Substitutions in a minibinder against Nostoc linckia adenylate kinase

The target is adenylate kinase from Nostoc linckia.

Target sequence: MRIILLSDSNSIKNVQGKKLAEFYTTSYYDWQFLDDPAVVEAAKDILLKPSWIIDSFPRNLSQCRMITEFDFAIYLKLNQESGKLKEVLQYFQQQNRLTTLNASIETETLFGEILDAILPF

Starting binder: NLLAFLDDETIEEILDNFKDEKEKELAKEFLYEMREKAIKQFEKKGKDPEKILKSVSKEERKKILEENAEKLYRFVASMVKEKLEELSQ

This is the structural model for those sequences.
């Protein structure tokens, strides 16, 4: 099970990523404090694993192309978008592989919506 | 969450894909644990998975599970493999 979490909010991704990892007994990788060379190096070995939940990667098209196999790309959308994720969101949307959820709702409700969106899991 | 709707018969069919008894035992443990967690998630929403199952025919449930059977098997197999790696360390 390989899940990409995308959001303008680091706190929402962190909360939901930890909850998913606990629920499925898998690893959550939060790379928000790594710069681009460091996150690329960290991702190389992790992306090869059979199960992961990643946060703060990919950040651009070059990094998107590093992800050869994944199951879901989930965008946790807020009312105002910074535009920083536009390139990455378009990459997954063009493949019809982007799932967009409203992140302005309560934490447990959002978690339930994520679980409903990741069939068959 | 499709895991809440796995009946025992479907679980046994998934388990039959595992040749090794230790792998089969780990797969069984994971499937029951995941089903329990998924049922509890429905209960938190104030929903009853058994009532939802009654609203869907047996034939319809079988079709949905068949459409997802390979994905479910790969999910369970990946979790069993990860667990075996942990135990070997």
């Amino acid at each position: 099970m390989r899940i990409i979490l995308l959001s303008d909010s680091n706190s929402i991704k962190n909360v939901q990523g930890k909850k998913l990892a606990e629920f499925y007994t898998t690893s959550y990788y939060d790379w928000q404090f790594l710069d681009d060379p460091a996150v690329v190096e960290a991702a190389k070995d992790i992306l090869l694993k059979p199960s992961w939940i990643i946060d703060s990667f990919p950040r651009n098209l070059s990094q998107c192309r590093m992800i050869t196999e994944f199951d879901f790309a989930i965008y946790l959308k807020l009312n105002q978008e910074s535009g920083k994720l536009k390139e990455v969101l378009q990459y997954f949307q063009q493949q019809n592989r982007l799932t967009t959820l409203n992140a302005s709702i309560e934490t447990e409700t959002l978690f339930g919506e994520i679980l409903d969106a990741i069939l068959p899991f | 969450n499709l895991l809440a709707f796995l009946d025992d018969e479907t679980i046994e069919e998934i388990l039959d894909n595992f040749k090794d008894e230790k792998e089969k035992e780990l797969a069984k443990e994971f499937l029951y644990e995941m089903r329990e967690k998924a049922i509890k998630q429905f209960e938190k929403k104030g929903k009853d998975p058994e009532k939802i199952l009654k609203s869907v025919s047996k034939e319809e449930r079988k079709k949905i599970l068949e459409e997802n059977a390979e994905k479910l098997y790969r999910f369970v197999a990946s979790m069993v493999k990860e667990k075996l790696e942990e135990l070997s360390q």

Nothing here is measured: all structures and binding effects are computational predictions.

Next to the starting binder, our initial incumbent, the L72A/S78N design is predicted to bind worse. Both positions are in the binder's fourth helix, where Leu72 rests against target Pro120 and Ser78 against target Pro50. Alanine removes most of a hydrophobic side chain and asparagine adds polar bulk. The variant has no reliable docked structure, and either substitution could be responsible.

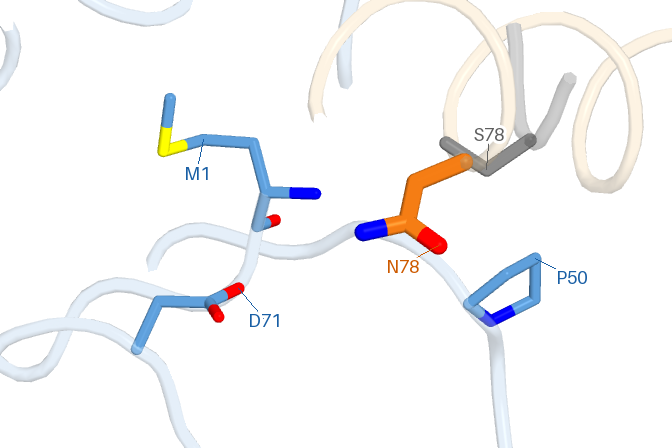
S78N near target Met1, Pro50 and Asp71, with the old side chain in gray, the new one in orange and target residues in blue. In every panel, a dashed line is a polar contact in that particular model; the description keeps to bonds found in a majority of the models.

Checked in silico, L2P looks like a downgrade. Leu2, in the binder's N-terminal loop, lies against target Leu119 and Pro120. Proline has less hydrophobic reach, restricts the backbone and lacks an amide hydrogen. Any of these might matter, but the model cannot place this design with confidence.

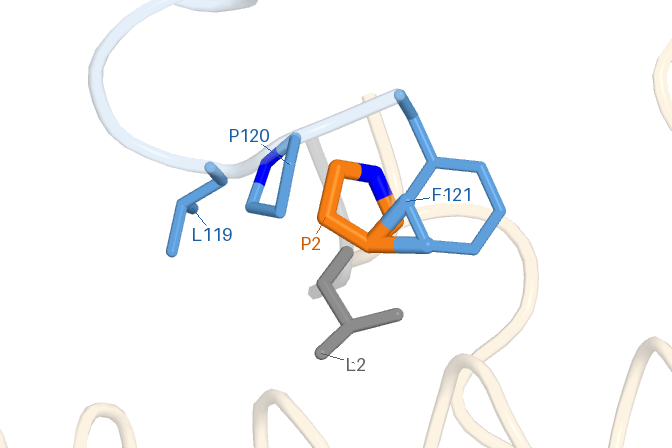
L2P beside target Leu119, Pro120 and Phe121.

From what the model says, L3A likely diminishes binding. Binder Leu3, in the same loop, touches the target's terminal Phe121, and alanine leaves only a methyl group to meet that ring. Lost hydrophobic contact is a plausible cause in this arrangement, although the variant's own docking is too uncertain to confirm it.

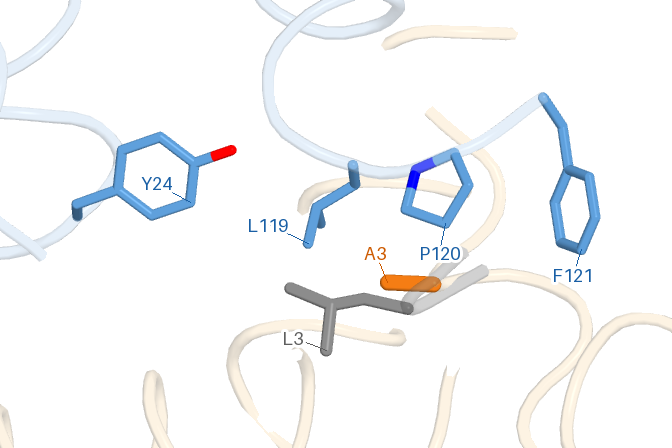
L3A with target Tyr24, Leu119, Pro120 and Phe121.

For this binder, N1Y is predicted to hinder binding. Asn1, at the tip of the binder's loop, hydrogen bonds to the backbone of target Phe121. Tyrosine puts its polar group at the far end of a large ring, so it may be unable to reproduce that bond. No dependable complex emerges.

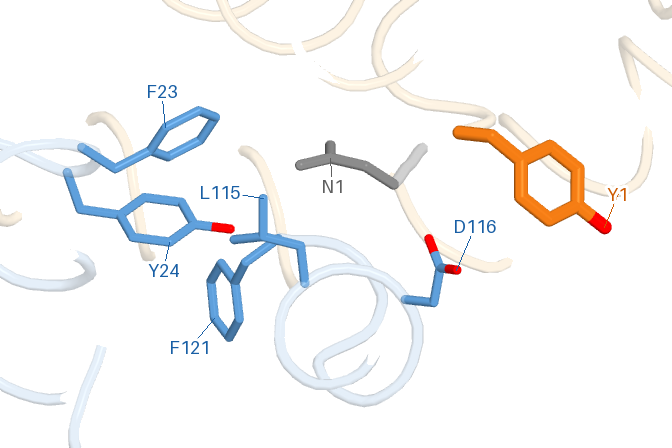
N1Y laid onto the incumbent's pose, near target Phe23, Tyr24, Leu115, Asp116 and Phe121.

For the binder carrying K37Y, the modelled association is disfavored relative to the incumbent. Lys37, in the binder's second helix, hydrogen bonds to the backbone of target Glu22 and Phe23 while lying against Phe23. Lysine suits this job, with a flexible hydrocarbon stem and a positive tip that can donate to backbone carbonyls. Tyrosine is stiffer and uncharged, and the design finds no convincing placement.

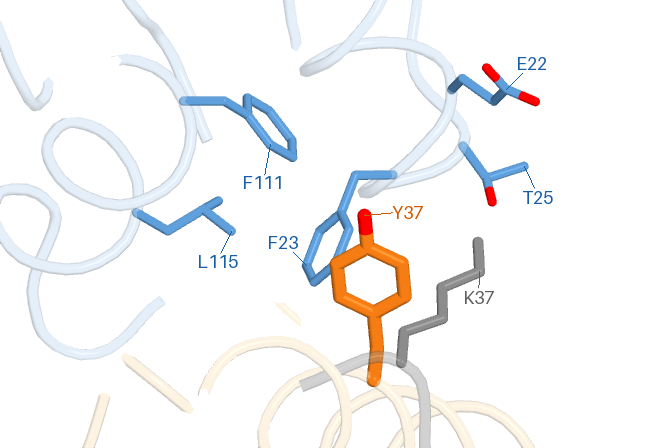
K37Y superimposed on the incumbent's pose, with target Glu22, Phe23, Thr25, Phe111 and Leu115.

Compared with the incumbent, the N1S/K37L design is expected to bind less well. Serine shortens the binder side chain that reaches toward target Phe121, and leucine cannot donate the bonds that binder Lys37 makes to target Glu22 and Phe23. The docking is unresolved, and the two effects cannot be separated.

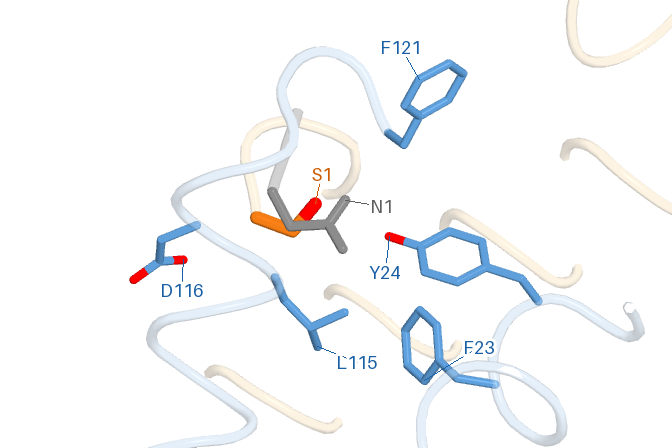
N1S overlaid on the incumbent's pose, among target Phe23, Tyr24, Leu115, Asp116 and Phe121.

K37E comes out of the calculation as a downgrade, again without a trustworthy complex. Glutamate replaces the binder's positive hydrogen bond donor with a negative acceptor, which is presumably a poor partner for the backbone carbonyls of target Glu22 and Phe23.

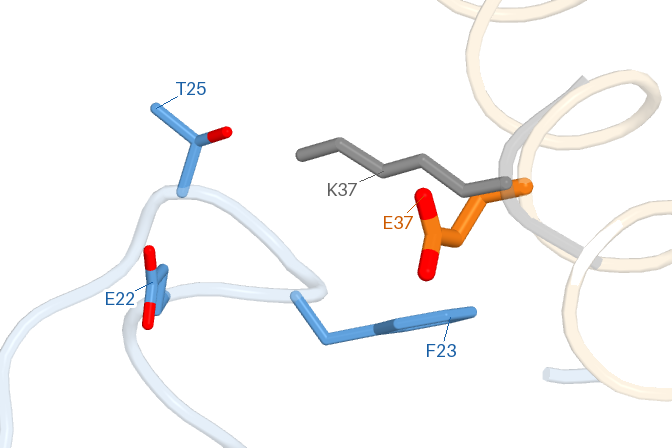
K37E laid onto the incumbent's pose, beside target Glu22, Phe23 and Thr25.

According to the model, K37M likely weakens binding. Methionine is long and flexible like lysine and could in principle still lie against target Phe23, yet its placement is uncertain too. Since none of the replacements at binder position 37 keeps the charged amino group, I infer that this group matters and that hydrophobic contact alone is not enough.

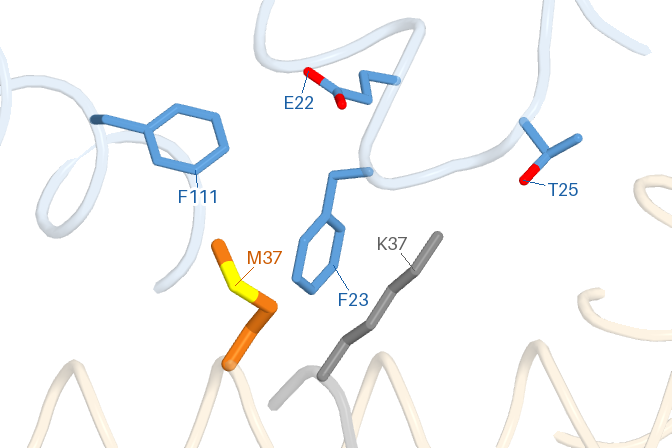
K37M with target Glu22, Phe23, Thr25 and Phe111.

Q41W is predicted to be binding-neutral. Gln41, in the binder's second helix, sits against target Phe111 and Leu115, and tryptophan keeps both while adding Gly112. Elsewhere, binder Phe5 and Ile64 pick up target Phe121, and binder Lys45 moves from target Gly112 to Glu108. However, binder Leu2 loses target Pro120, and binder Leu3 loses target Phe121. The gains and losses may simply cancel, and the incumbent stays.

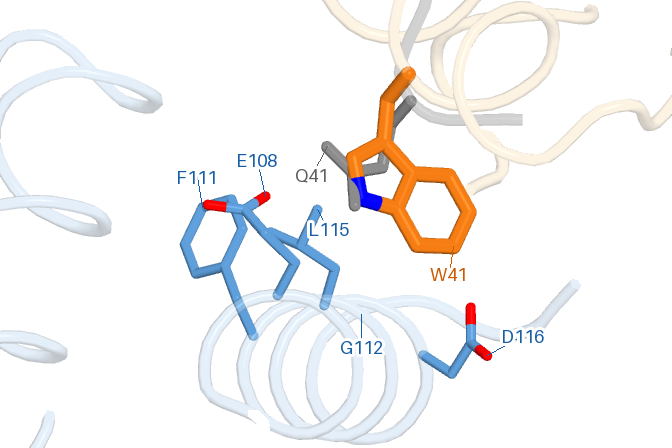
Q41W among target Glu108, Phe111, Gly112, Leu115 and Asp116.

With Q41K, the computed association is less favorable than the incumbent's. There is no reliable structure to inspect, but lysine would bring a charge to the hydrophobic patch at target Phe111 and Leu115. That may be harder to accommodate than neutral glutamine or tryptophan.

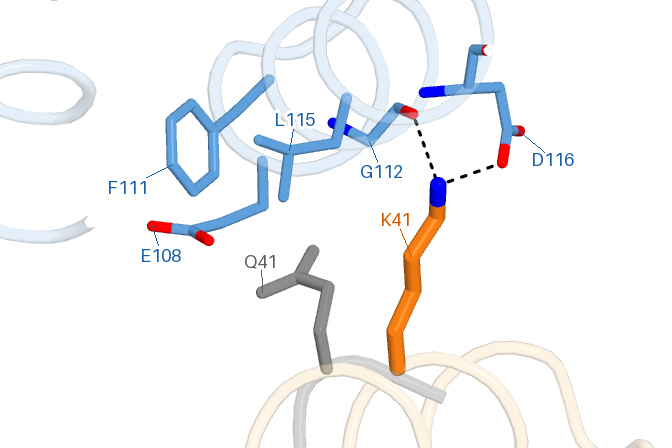
Q41K near target Glu108, Phe111, Gly112, Leu115 and Asp116.

Next to the incumbent, the F75I design is predicted to bind better. Phe75, in the binder's fourth helix, contacts target Met1, Tyr24 and Phe121. Isoleucine keeps Met1 and Tyr24 but trades Phe121 for Leu119, and the binder shifts on the target. Binder Asn1 gives up its bond to target Phe121 and instead hydrogen bonds to target Asp116 and the backbone of Leu115 and Leu119. Binder Leu3 leaves target Phe121, and binder Lys45 leaves target Gly112. The smaller, branched side chain seems to let the binder settle into a better fit, and F75I is carried forward.

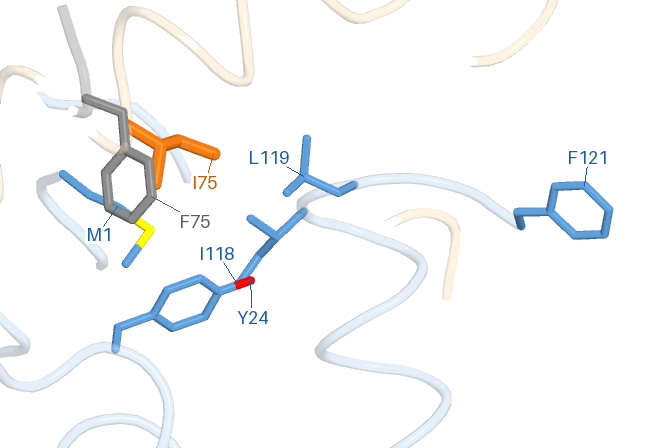
F75I with target Met1, Tyr24, Ile118, Leu119 and Phe121.

Tested in silico on this new incumbent, Q41N looks like a step down. Binder Gln41 now hydrogen bonds to the backbone of target Glu108 and touches Phe111. Asparagine has the same amide on a stem one methylene shorter, so it may fall short, though the model offers no firm placement.

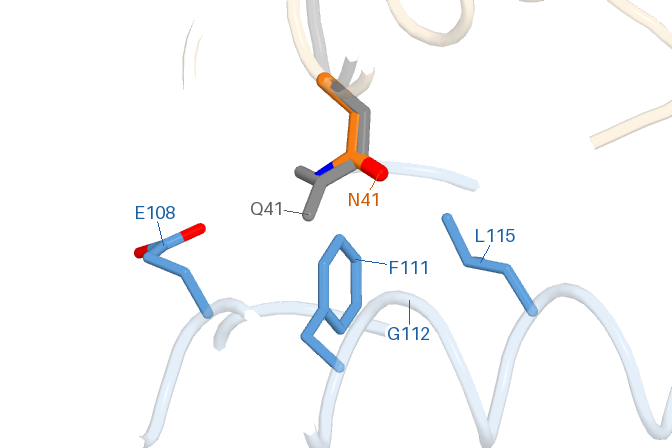
Q41N beside target Glu108, Phe111, Gly112 and Leu115.

The model suggests that L3N has little effect on binding. Since the shift, binder Leu3 lies against target Phe23 and Leu119, and asparagine only grazes them. Binder Ala38 gains contact with target Phe23, while binder Asn1 loses its bond to target Asp116. The contacts do not really explain the tie, but position 3 may matter less in this arrangement than it did when alanine was tried. The incumbent keeps its leucine.

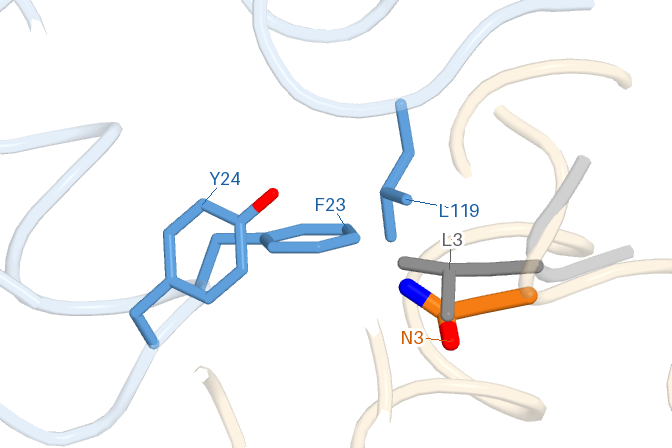
L3N near target Phe23, Tyr24 and Leu119.

For this binder, I64V/M79F is predicted to help binding. Both sit in its fourth helix. Valine keeps the contact that Ile64 has with target Phe121, while Phe79 rests on target Thr25 where Met79 touched Tyr24. Binder Met34 also gains target Phe23. Against that, binder Phe30 loses target Thr25, binder Glu82 loses target Ser51, and binder Asn1 loses its bond to target Asp116. Better hydrophobic fit is a possible explanation, but neither substitution is tested alone, so neither gets the credit. Both join the incumbent.

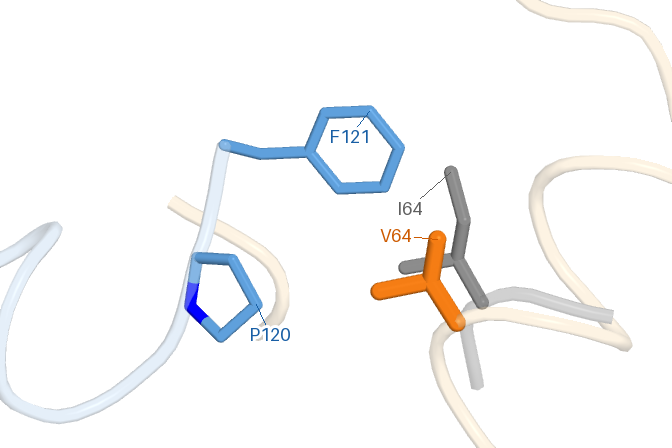
I64V beside target Pro120 and Phe121.

For the binder carrying K45E, the predicted association is strongly favored over the incumbent. Lys45, in the binder's second helix, forms a salt bridge with target Asp116 in the starting complex, but by now it only brushes target Glu108 and Gly112. Glu45 settles against target Glu108. One turn away, binder Gln41 gains hydrogen bonds to both the backbone and side chain of that glutamate, and binder Asn1 gains contact with target Leu115. Bringing acidic residues together is not an obvious way to gain, so the direct contact does not explain the result. The benefit may come through the better seating of Gln41. K45E is carried forward.

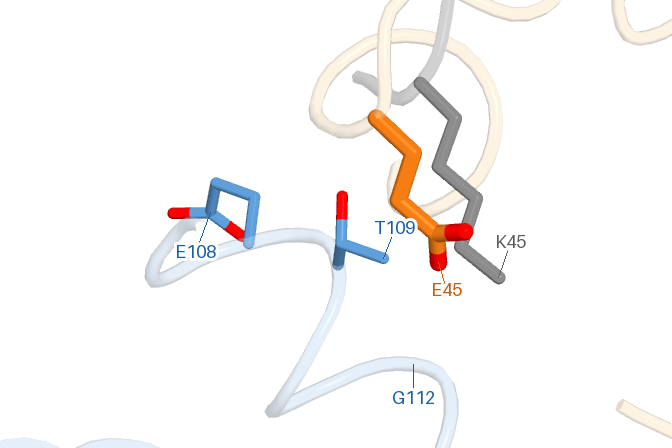
K45E with target Glu108, Thr109 and Gly112.

Set against the incumbent, the K71R design is expected to bind about equally well. Lys71, in the binder's fourth helix, lies along target Phe72 and Leu119 and hydrogen bonds to the backbone of Ile118. Arginine does all the same things, as might be expected of another long side chain with a positive donor tip. Lysine stays.

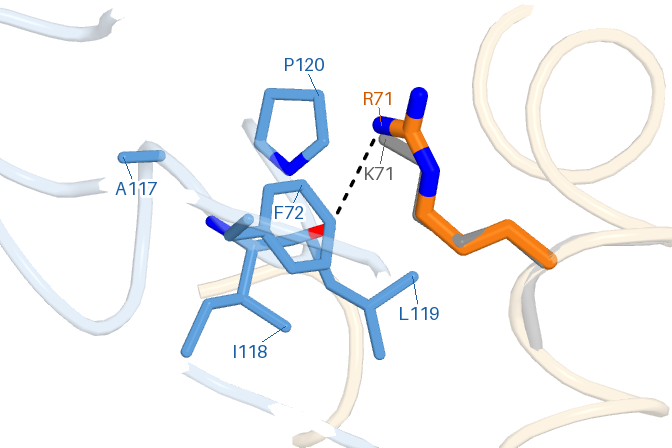
K71R among target Phe72, Ala117, Ile118, Leu119 and Pro120.

Checked in silico with Glu45 now in place, Q41N looks like a downgrade. Binder Gln41 hydrogen bonds to the backbone and side chain of target Glu108 and touches Phe111 and Leu115, whereas asparagine retains only Phe111. Binder Glu45 also loses target Glu108, although binder Val64 gains target Pro120. This supports the idea that the shorter amide cannot span the site, and Gln41 stays.

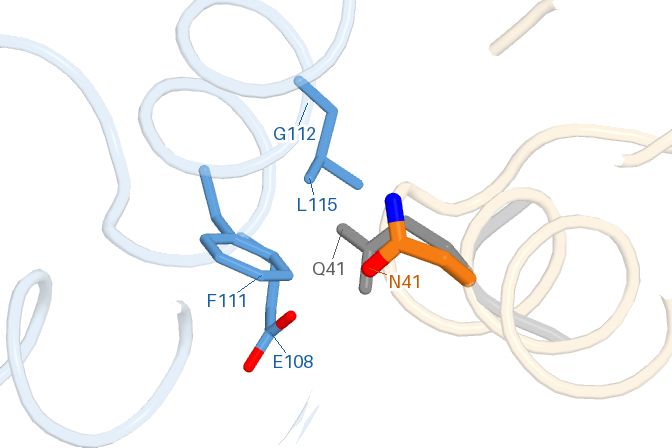
Q41N in the design containing Glu45, with target Glu108, Phe111, Gly112 and Leu115.

The best design overall is K45E/I64V/F75I/M79F. It has a confidently modelled interface and is predicted to bind far better than the starting binder.

Final binder: NLLAFLDDETIEEILDNFKDEKEKELAKEFLYEMREKAIKQFEKEGKDPEKILKSVSKEERKKVLEENAEKLYRIVASFVKEKLEELSQ

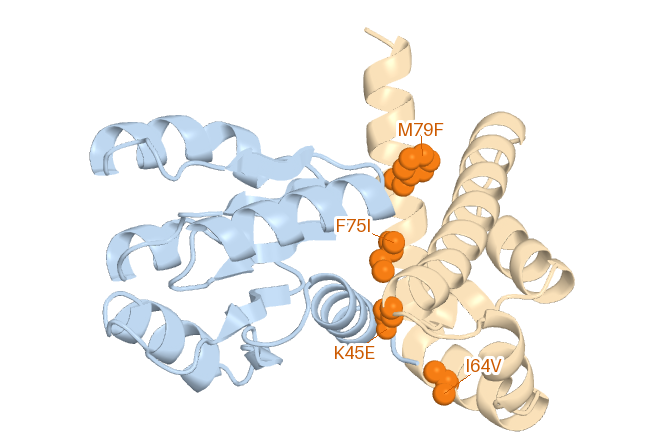
The whole final complex, with the target in pale blue, the binder in pale orange and the side chains that differ from the start as orange spheres.

The predictions favor a binder that covers the target's hydrophobic surface at Met1, Phe23, Tyr24, Phe111, Leu115 and Leu119 through Phe121, while offering hydrogen bonds to the nearby backbone. In the binder's fourth helix, that means isoleucine rather than phenylalanine at 75, Val64 together with Phe79, and a long positive donor, lysine or arginine, at 71. Leu72 and Ser78 are best kept, though they are only tested as a pair.

In the binder's second helix, the model favors lysine at 37 for the backbone of target Glu22 and Phe23, glutamine at 41 to reach from target Glu108 to Phe111 and Leu115, and glutamate at 45 once the other accepted substitutions are present. Tryptophan at 41 is tolerated in the starting binder without a gain. In the N-terminal loop, the predictions favor Asn1 for hydrogen bonding and Leu2 for hydrophobic contact with the target's tail, while position 3 accepts asparagine after F75I.

The predictions argue against tyrosine at binder position 1, proline at 2, alanine at 3 in the starting arrangement, aromatic, aliphatic or acidic replacements for Lys37, and lysine or the shorter asparagine at 41.